# A nanobody against a bacterial DUF5615 family PIN-like protein

Target, the DUF5615 family PIN-like protein: MKFLIDECLSPDLVAIARRKGFYESTHITWLGLQSASDWTIVPRAVEDGYVIVTNNTTDFTSLVERETIHAGLVCLNIEPAHMSLNSQKCLFEYALEQLQGEEPINEVLDITLTDKGIRAVRYEWPSRS

Starting nanobody, numbered sequentially along the chain: QVQLVESGGGSVQAGGSLRLSCAASGSISSFYVLGWFRQAPGKEREGVAALDVKFNFPYYANSVKGRFTVSLDNAKNTVYLQMNSLKPEDTALYYCAATRSRIGLWLDPDKYDYWGQGTQVTVSA

Modelled complex:
């Protein structure tokens, strides 16, 4: 399993993934794609077998929906008021623990800060019913 | 075998401030999450604030956001709750809690394994 960290999230998340044994994980900017549209990035990520990590749930769920098979989408829903390096790291480590080393093929793992803490929802996407 | 001991409770007029302390007998950095909870007479225990120890990331109940601050002093093995702009509805018995499990629901008391005995906070109108 390998992660592609979206450009709006810190490259420091790559270090977390690599410490957990996901050594091929990378950041959009390290692939030279910082100027590319999400429309360009998603098909490449799907073809190369990356689990995409983003804070832009709406756009990325719409884009992966077009793919027949995708390696998974991890959404870190952090409101701008709570966006920080530490909140990103905290939510990403929680997401990795929820995955337990299993690739979320054709699934979305949606991690959200709520009024009660961190909530994780995991569902098949696109929905089959 | 970790014990948590709260202190700093007392009586204060509305608009005042108090600082609660929670001292741990063992290494406080061995926990994943530290929490502050409160219970008013006739009410259920509710989460007030929590702190992810590794990332020093605080989380607050909406009722205390902007008024309360949680912090950690590793050297003193102590977590603090700074309570500003206190209101009569903040009157409660305040508890320190901790867990060695990485939990998602940080303000859920059922997720915590270690509890202090509590310290009383009374805010008069």

All structures and binding effects here are computed, and only experiments could confirm them.

## 1. K54→G and F57→D

Together, K54→G and F57→D in the nanobody's CDR2 are predicted to weaken binding. In the starting template, K54 forms a salt bridge with target E93, though it also lies near the like-charged R19, and F57 rests against target S87 and L113. The mutant has no reliable docked position. Losing the ion pair or putting a charge in place of a nonpolar ring could each be responsible.

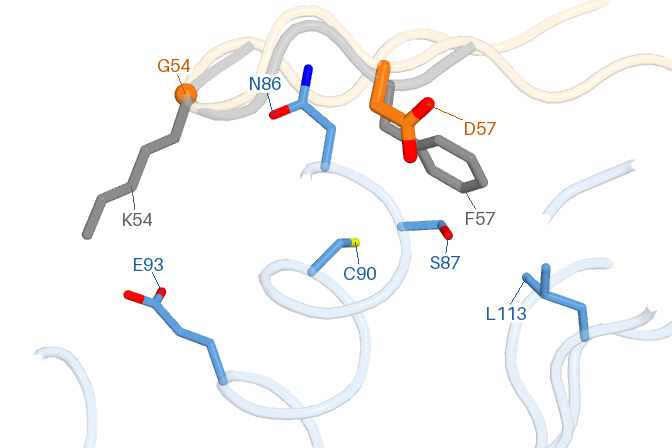
K54→G and F57→D laid onto the template's pose near target E93, S87 and L113, with old side chains gray, new ones orange and target residues blue. Each close-up shows one of several predicted models, with close polar atoms joined by dashes; the description keeps to bonds found in a majority of the models.

## 2. F57→M

With F57→M alone, the predicted effect is negative. Methionine keeps this CDR2 position hydrophobic, yet the model no longer settles on a complex. The surface formed by target S87 and L113 may need a flat, rigid ring more than a flexible chain.

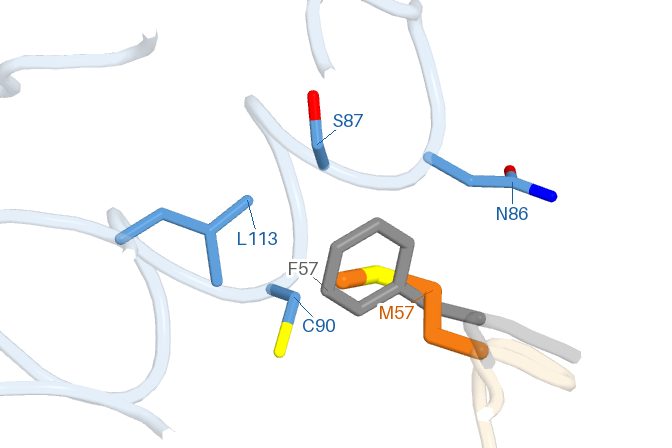
F57→M beside target N86, S87, C90 and L113.

## 3. W106→L

The CDR3 change W106→L comes out behind in the prediction. The template's tryptophan covers target C90 and I118, while its backbone hydrogen-bonds to the backbone of K116. The mutant's placement is uncertain. Leucine could in principle make the same backbone bond, so the likelier loss is the broad indole surface bridging the target's helix and strand.

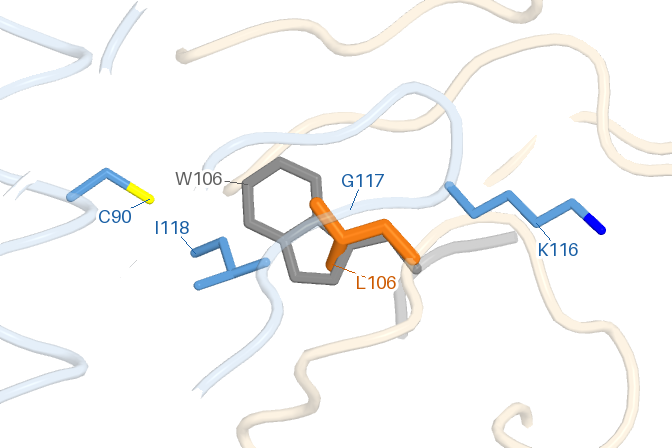
W106→L near target C90, K116, G117 and I118.

## 4. L105→F

L105→F, also in CDR3, is predicted to weaken binding. The leucine only grazes target K116 and I118, and no dependable complex emerges with phenylalanine. Such light contacts do not explain the loss, although a bulkier side chain might disturb the loop.

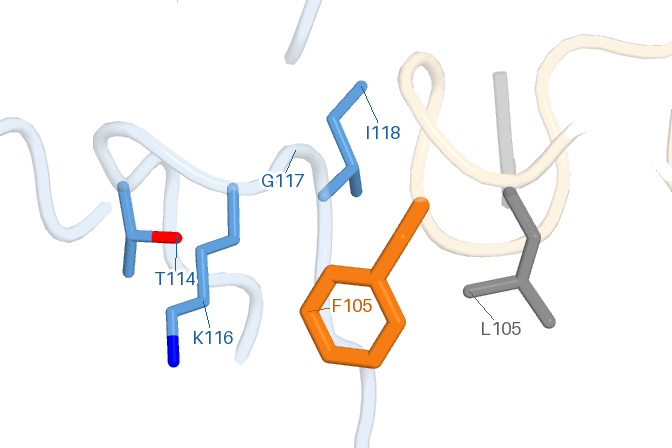
L105→F near target K116, G117 and I118.

## 5. Y59→L

For Y59→L in CDR2, the predicted effect is positive, and this mutant becomes the template. Tyrosine lies along the target from L113 to G117 and hydrogen-bonds to the backbone of T114 and D115. Leucine gives up those bonds and touches only D115, K116 and G117, while nanobody W106 gains contact with G117. A smaller side chain may let the target's loop sit more comfortably against the nanobody. Hydrogen bonds must repay the cost of displacing water, so losing them need not hurt.

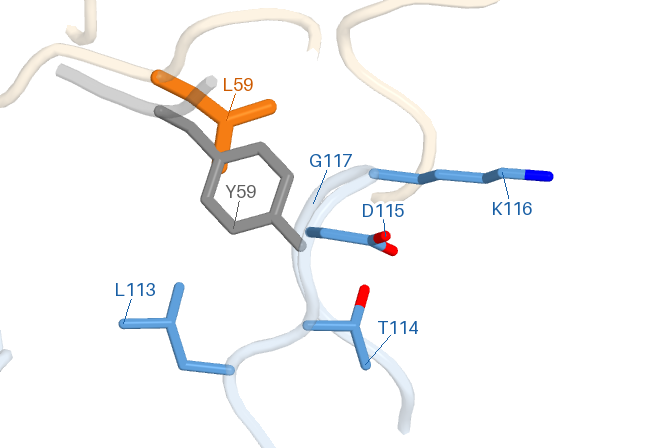
Y59→L against the target stretch from L113 to G117.

## 6. D52→N and F57→N

The CDR2 pair D52→N and F57→N falls far behind the template in the prediction. D52 ordinarily touches target C90, and F57 now contacts S87, C90 and L113. With both asparagines, the binding geometry is unresolved. A small polar amide is probably a poor substitute for the ring, as the methionine result would suggest, but a contribution from position 52 cannot be excluded.

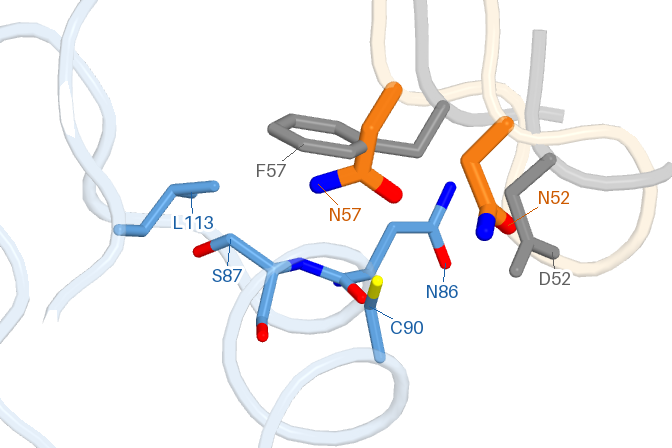
D52→N and F57→N near target N86, S87, C90 and L113.

## 7. F55→D

F55→D in CDR2 is predicted to weaken binding greatly. The phenylalanine lies along a target helix, against N86, K89, C90 and E93, and makes a hydrogen bond to N86 through its backbone. The model cannot place the mutant with any certainty. Aspartate removes the ring and would bring a negative charge near E93, and both effects could be costly.

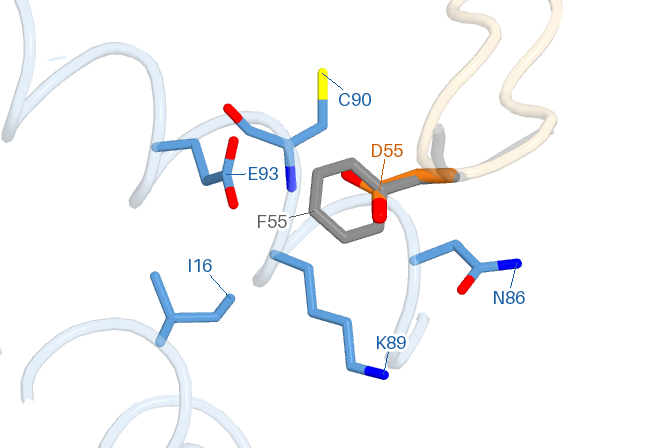
F55→D laid onto the template's pose, with target I16, N86, K89, C90 and E93.

## 8. F55→T

F55→T also has a negative predicted effect, though a less severe one. Threonine preserves the backbone hydrogen bond to target N86 and still touches K89 and C90, but loses the packing against N86 and E93. Nanobody F57 picks up N86, while L59 loses target G117. Keeping the hydrogen bond is apparently not enough when the side chain covers less of the helix.

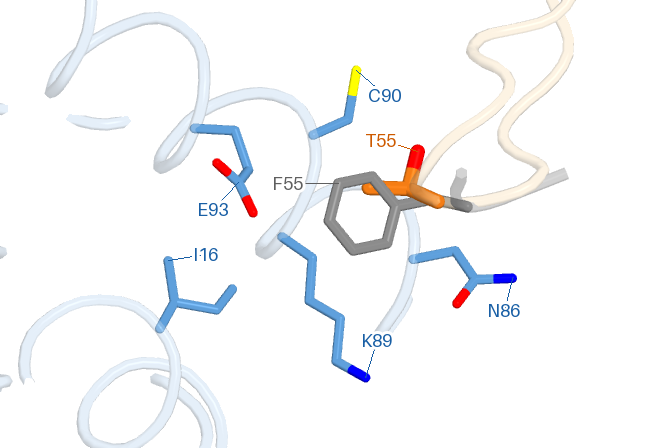
F55→T beside target I16, N86, K89, C90 and E93.

## 9. R102→I

The CDR3 change R102→I comes out ahead in the prediction and joins Y59→L in the template. Arginine forms a salt bridge with target E93 and lies against Y94 and E97. Isoleucine keeps Y94 and reaches C90 and I118, and neighboring nanobody I103 gains Y94 and I118 as well. Elsewhere, L59 trades target K116 and G117 for H82, and W106 loses C90.

A compact hydrophobic group seems to suit this patch between helix and strand. An exposed salt bridge competes with water and restrains a flexible side chain, so it can be worth less than close nonpolar packing.

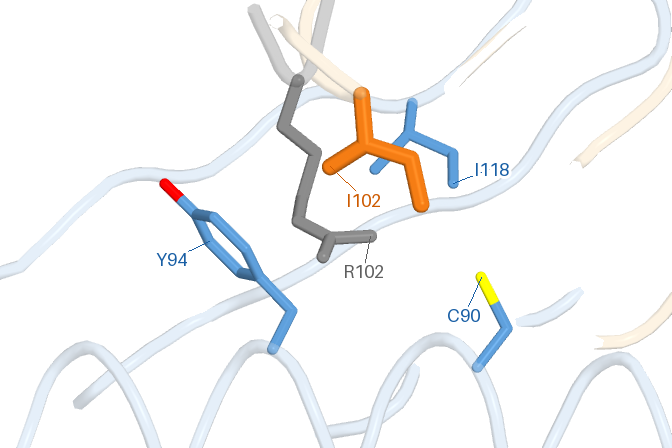
R102→I with target C90, Y94 and I118, the old binder laid onto the new pose.

## 10. F55→S

With F55→S, the predicted effect is strongly negative. Serine still touches target K89 and C90, but loses E93 and N86, including the backbone hydrogen bond. In CDR3, I102 exchanges target I118 for E97, and I103 loses Y94. Nanobody K54 also comes near the like-charged target K20. Taken with aspartate and threonine, this suggests that the large ring at 55 helps seat the whole interface.

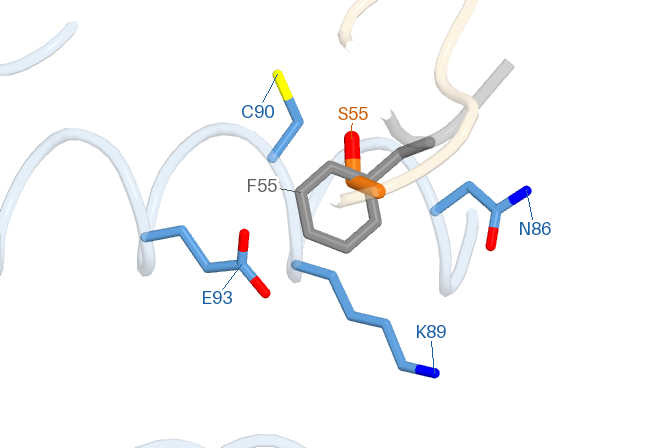
F55→S beside target N86, K89, C90 and E93.

## 11. I102→F and L107→Y

Combining I102→F and L107→Y in CDR3 is predicted to weaken binding sharply. In the template, I102 fits against target C90, Y94 and I118, while L107 just brushes K116. The mutant yields no trustworthy arrangement. Phenylalanine may be too bulky at 102, or tyrosine unsuitable at 107, and the pair does not separate these possibilities.

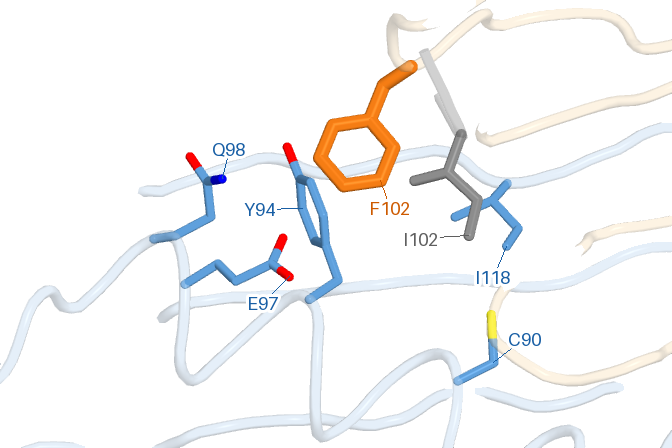
I102→F laid onto the template's pose, with target C90, Y94, E97 and I118.

## 12. F57→G and L59→V

F57→G with L59→V leaves the mutant far behind in the prediction. Glycine removes the side chain that covers target S87, C90 and L113, and valine shortens the one that reaches H82 and D115. No well-defined complex results. CDR2 probably loses too much packing surface, in keeping with the other replacements of F57, though valine's share is unknown.

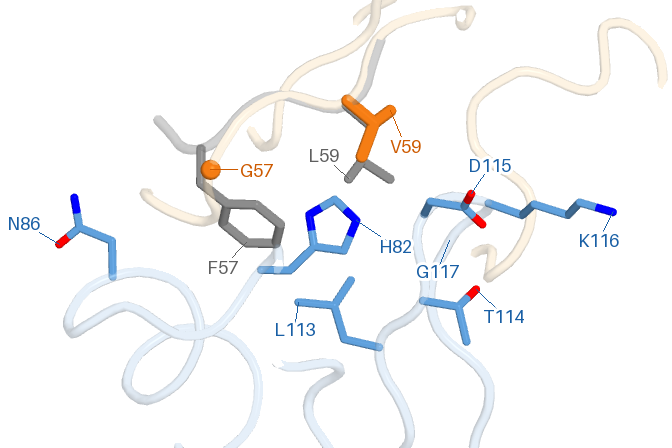
F57→G and L59→V laid onto the template's pose, near target H82, L113 and D115.

## 13. G104→T

The predicted effect of G104→T in CDR3 is strongly negative. The glycine's main chain hydrogen-bonds to that of I118 in a target strand, and with threonine the docking becomes unreliable. Glycine allows close approach and backbone angles that other residues resist. A branched side chain plausibly interferes with either, even though the bonding atoms remain.

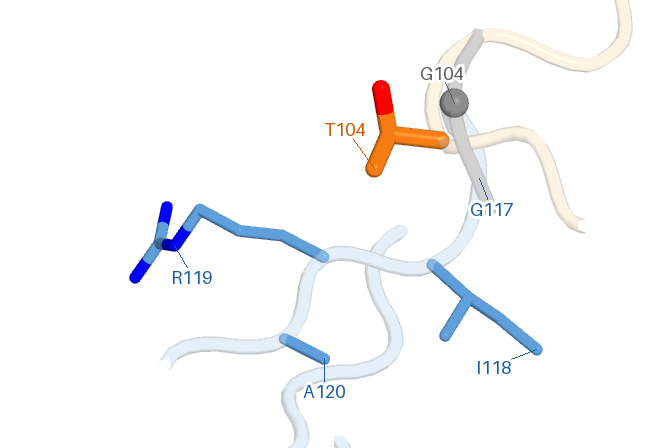
G104→T beside the target stretch from G117 to A120.

## 14. I103→R

I103→R puts the mutant well behind the template in the prediction, by a large margin. This CDR3 isoleucine nestles against target Y94, I118 and R119, whereas the arginine version finds no clear position. The change would put a charge on a largely nonpolar patch and next to another arginine, so poorer packing and repulsion are both plausible.

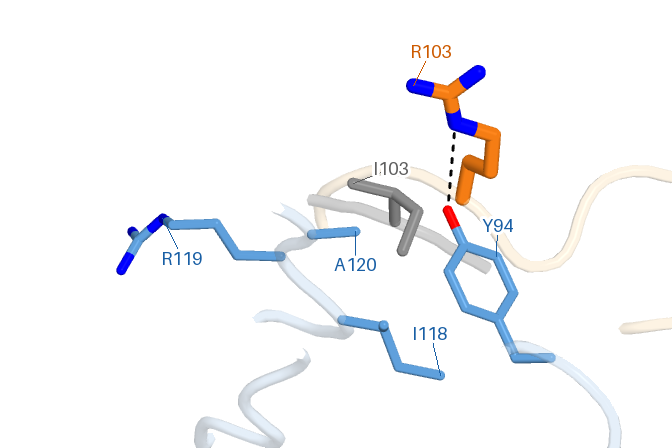
I103→R near target Y94, I118, R119 and A120.

## 15. L107→F

L107→F is predicted to strengthen binding and is carried into the template. Where leucine merely skims target K116, phenylalanine makes firm contact with it. Nanobody L105 loses its own contact with K116, and F55 its packing against N86. A ring can lie along lysine's hydrocarbon chain, which may account for the gain. This hints that the loss in mutant 11 arose at position 102, although tyrosine's hydroxyl could also have mattered.

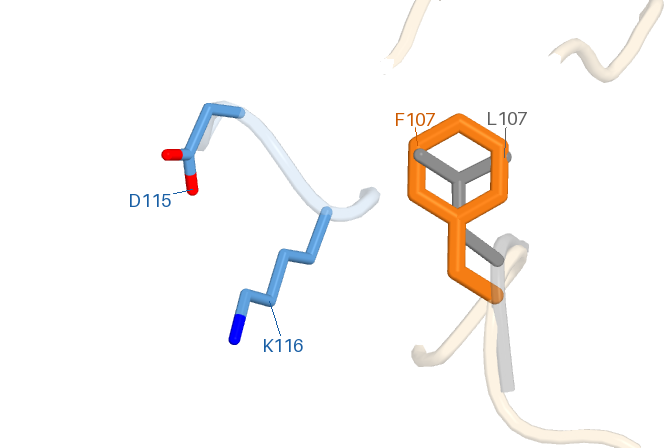
L107→F with target D115 and K116, the old binder laid onto the new pose.

## 16. S101→A and L105→E

The CDR3 pair S101→A and L105→E comes out ahead in the prediction, and both changes enter the template. Neither serine nor alanine at 101 makes a lasting target contact, and glutamate at 105 grazes target K116 much as leucine does. The contacts therefore leave the gain unexplained. Glutamate might be attracted to the lysine, but no salt bridge appears, and neither change can be credited alone.

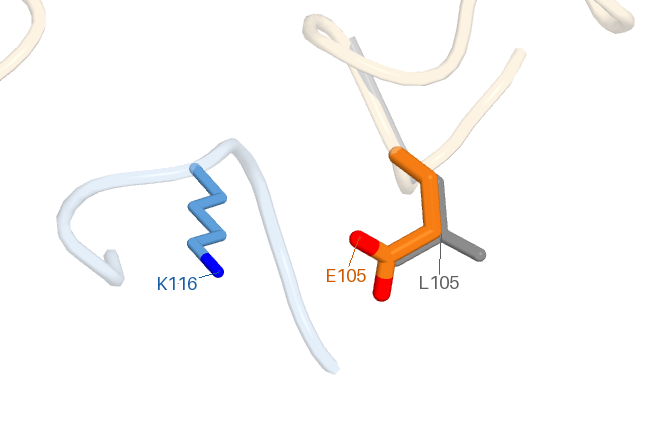
L105→E near target K116.

## 17. D52→I

D52→I in CDR2 is essentially neutral in the prediction, so the template keeps its aspartate. Both side chains touch target C90. Nearby, nanobody L59 gains target K116 but loses L113 and G117, while W106 gains L113. The charge at 52 seems dispensable, which points tentatively to F57→N as the main problem in mutant 6.

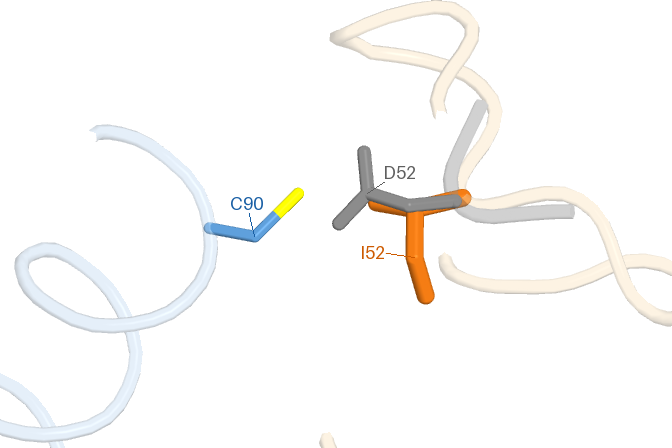
D52→I beside target C90.

## The final design

The best design overall is mutant 16, which carries Y59→L, S101→A, R102→I, L105→E and L107→F. It comes out far ahead of the starting nanobody in the prediction, and its interface is modelled with confidence.

Final sequence: QVQLVESGGGSVQAGGSLRLSCAASGSISSFYVLGWFRQAPGKEREGVAALDVKFNFPLYANSVKGRFTVSLDNAKNTVYLQMNSLKPEDTALYYCAATRAIIGEWFDPDKYDYWGQGTQVTVSA

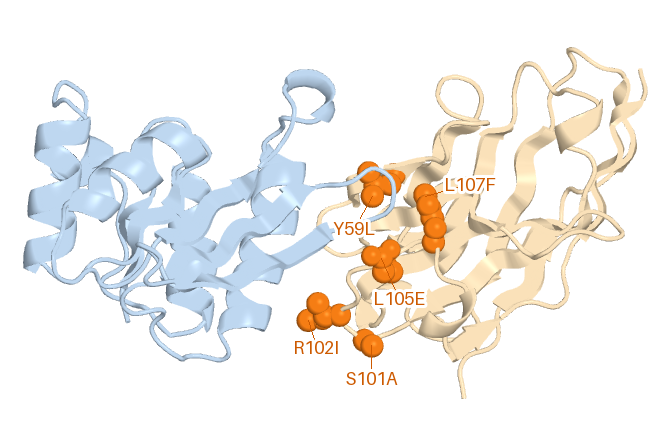
The whole final complex, with the target pale blue, the nanobody pale orange and side chains that differ from the start as orange spheres.

## What this target wants from a binder

The predictions favor a largely hydrophobic surface spanning the target helix around C90, the strand residues L113 and I118, and the loop between those two. Nanobody aromatics appear to carry much of it. In the final model, F55 lies against target I16, K89, C90 and E93, F57 against S87, C90 and L113, and W106 against C90, G117 and I118. Backbone hydrogen bonds tie nanobody F55 to target N86, G104 to I118, and W106 to K116, with glycine preferred at 104.

Around this core, the predictions favor medium-sized aliphatic side chains: leucine at 59 by the target's loop, and isoleucine at 102 and 103 by target Y94, with I102 finally resting on Y94 and E97. Phenylalanine suits 107, against target K116. Nanobody K54 keeps its salt bridge with target E93, though its value is never tested alone. Position 52 accepts aspartate or isoleucine, and A101 and E105 are supported only as a pair.

The changes to avoid, by these predictions, are small or polar residues at 55, loss of the ring at 57 or 106, arginine at 103, threonine at 104 and phenylalanine at 105. Extra bulk at 102 is also suspect. The gains at 59 and 102 suggest that a side-chain hydrogen bond or salt bridge is worth giving up here when a nonpolar residue fits better.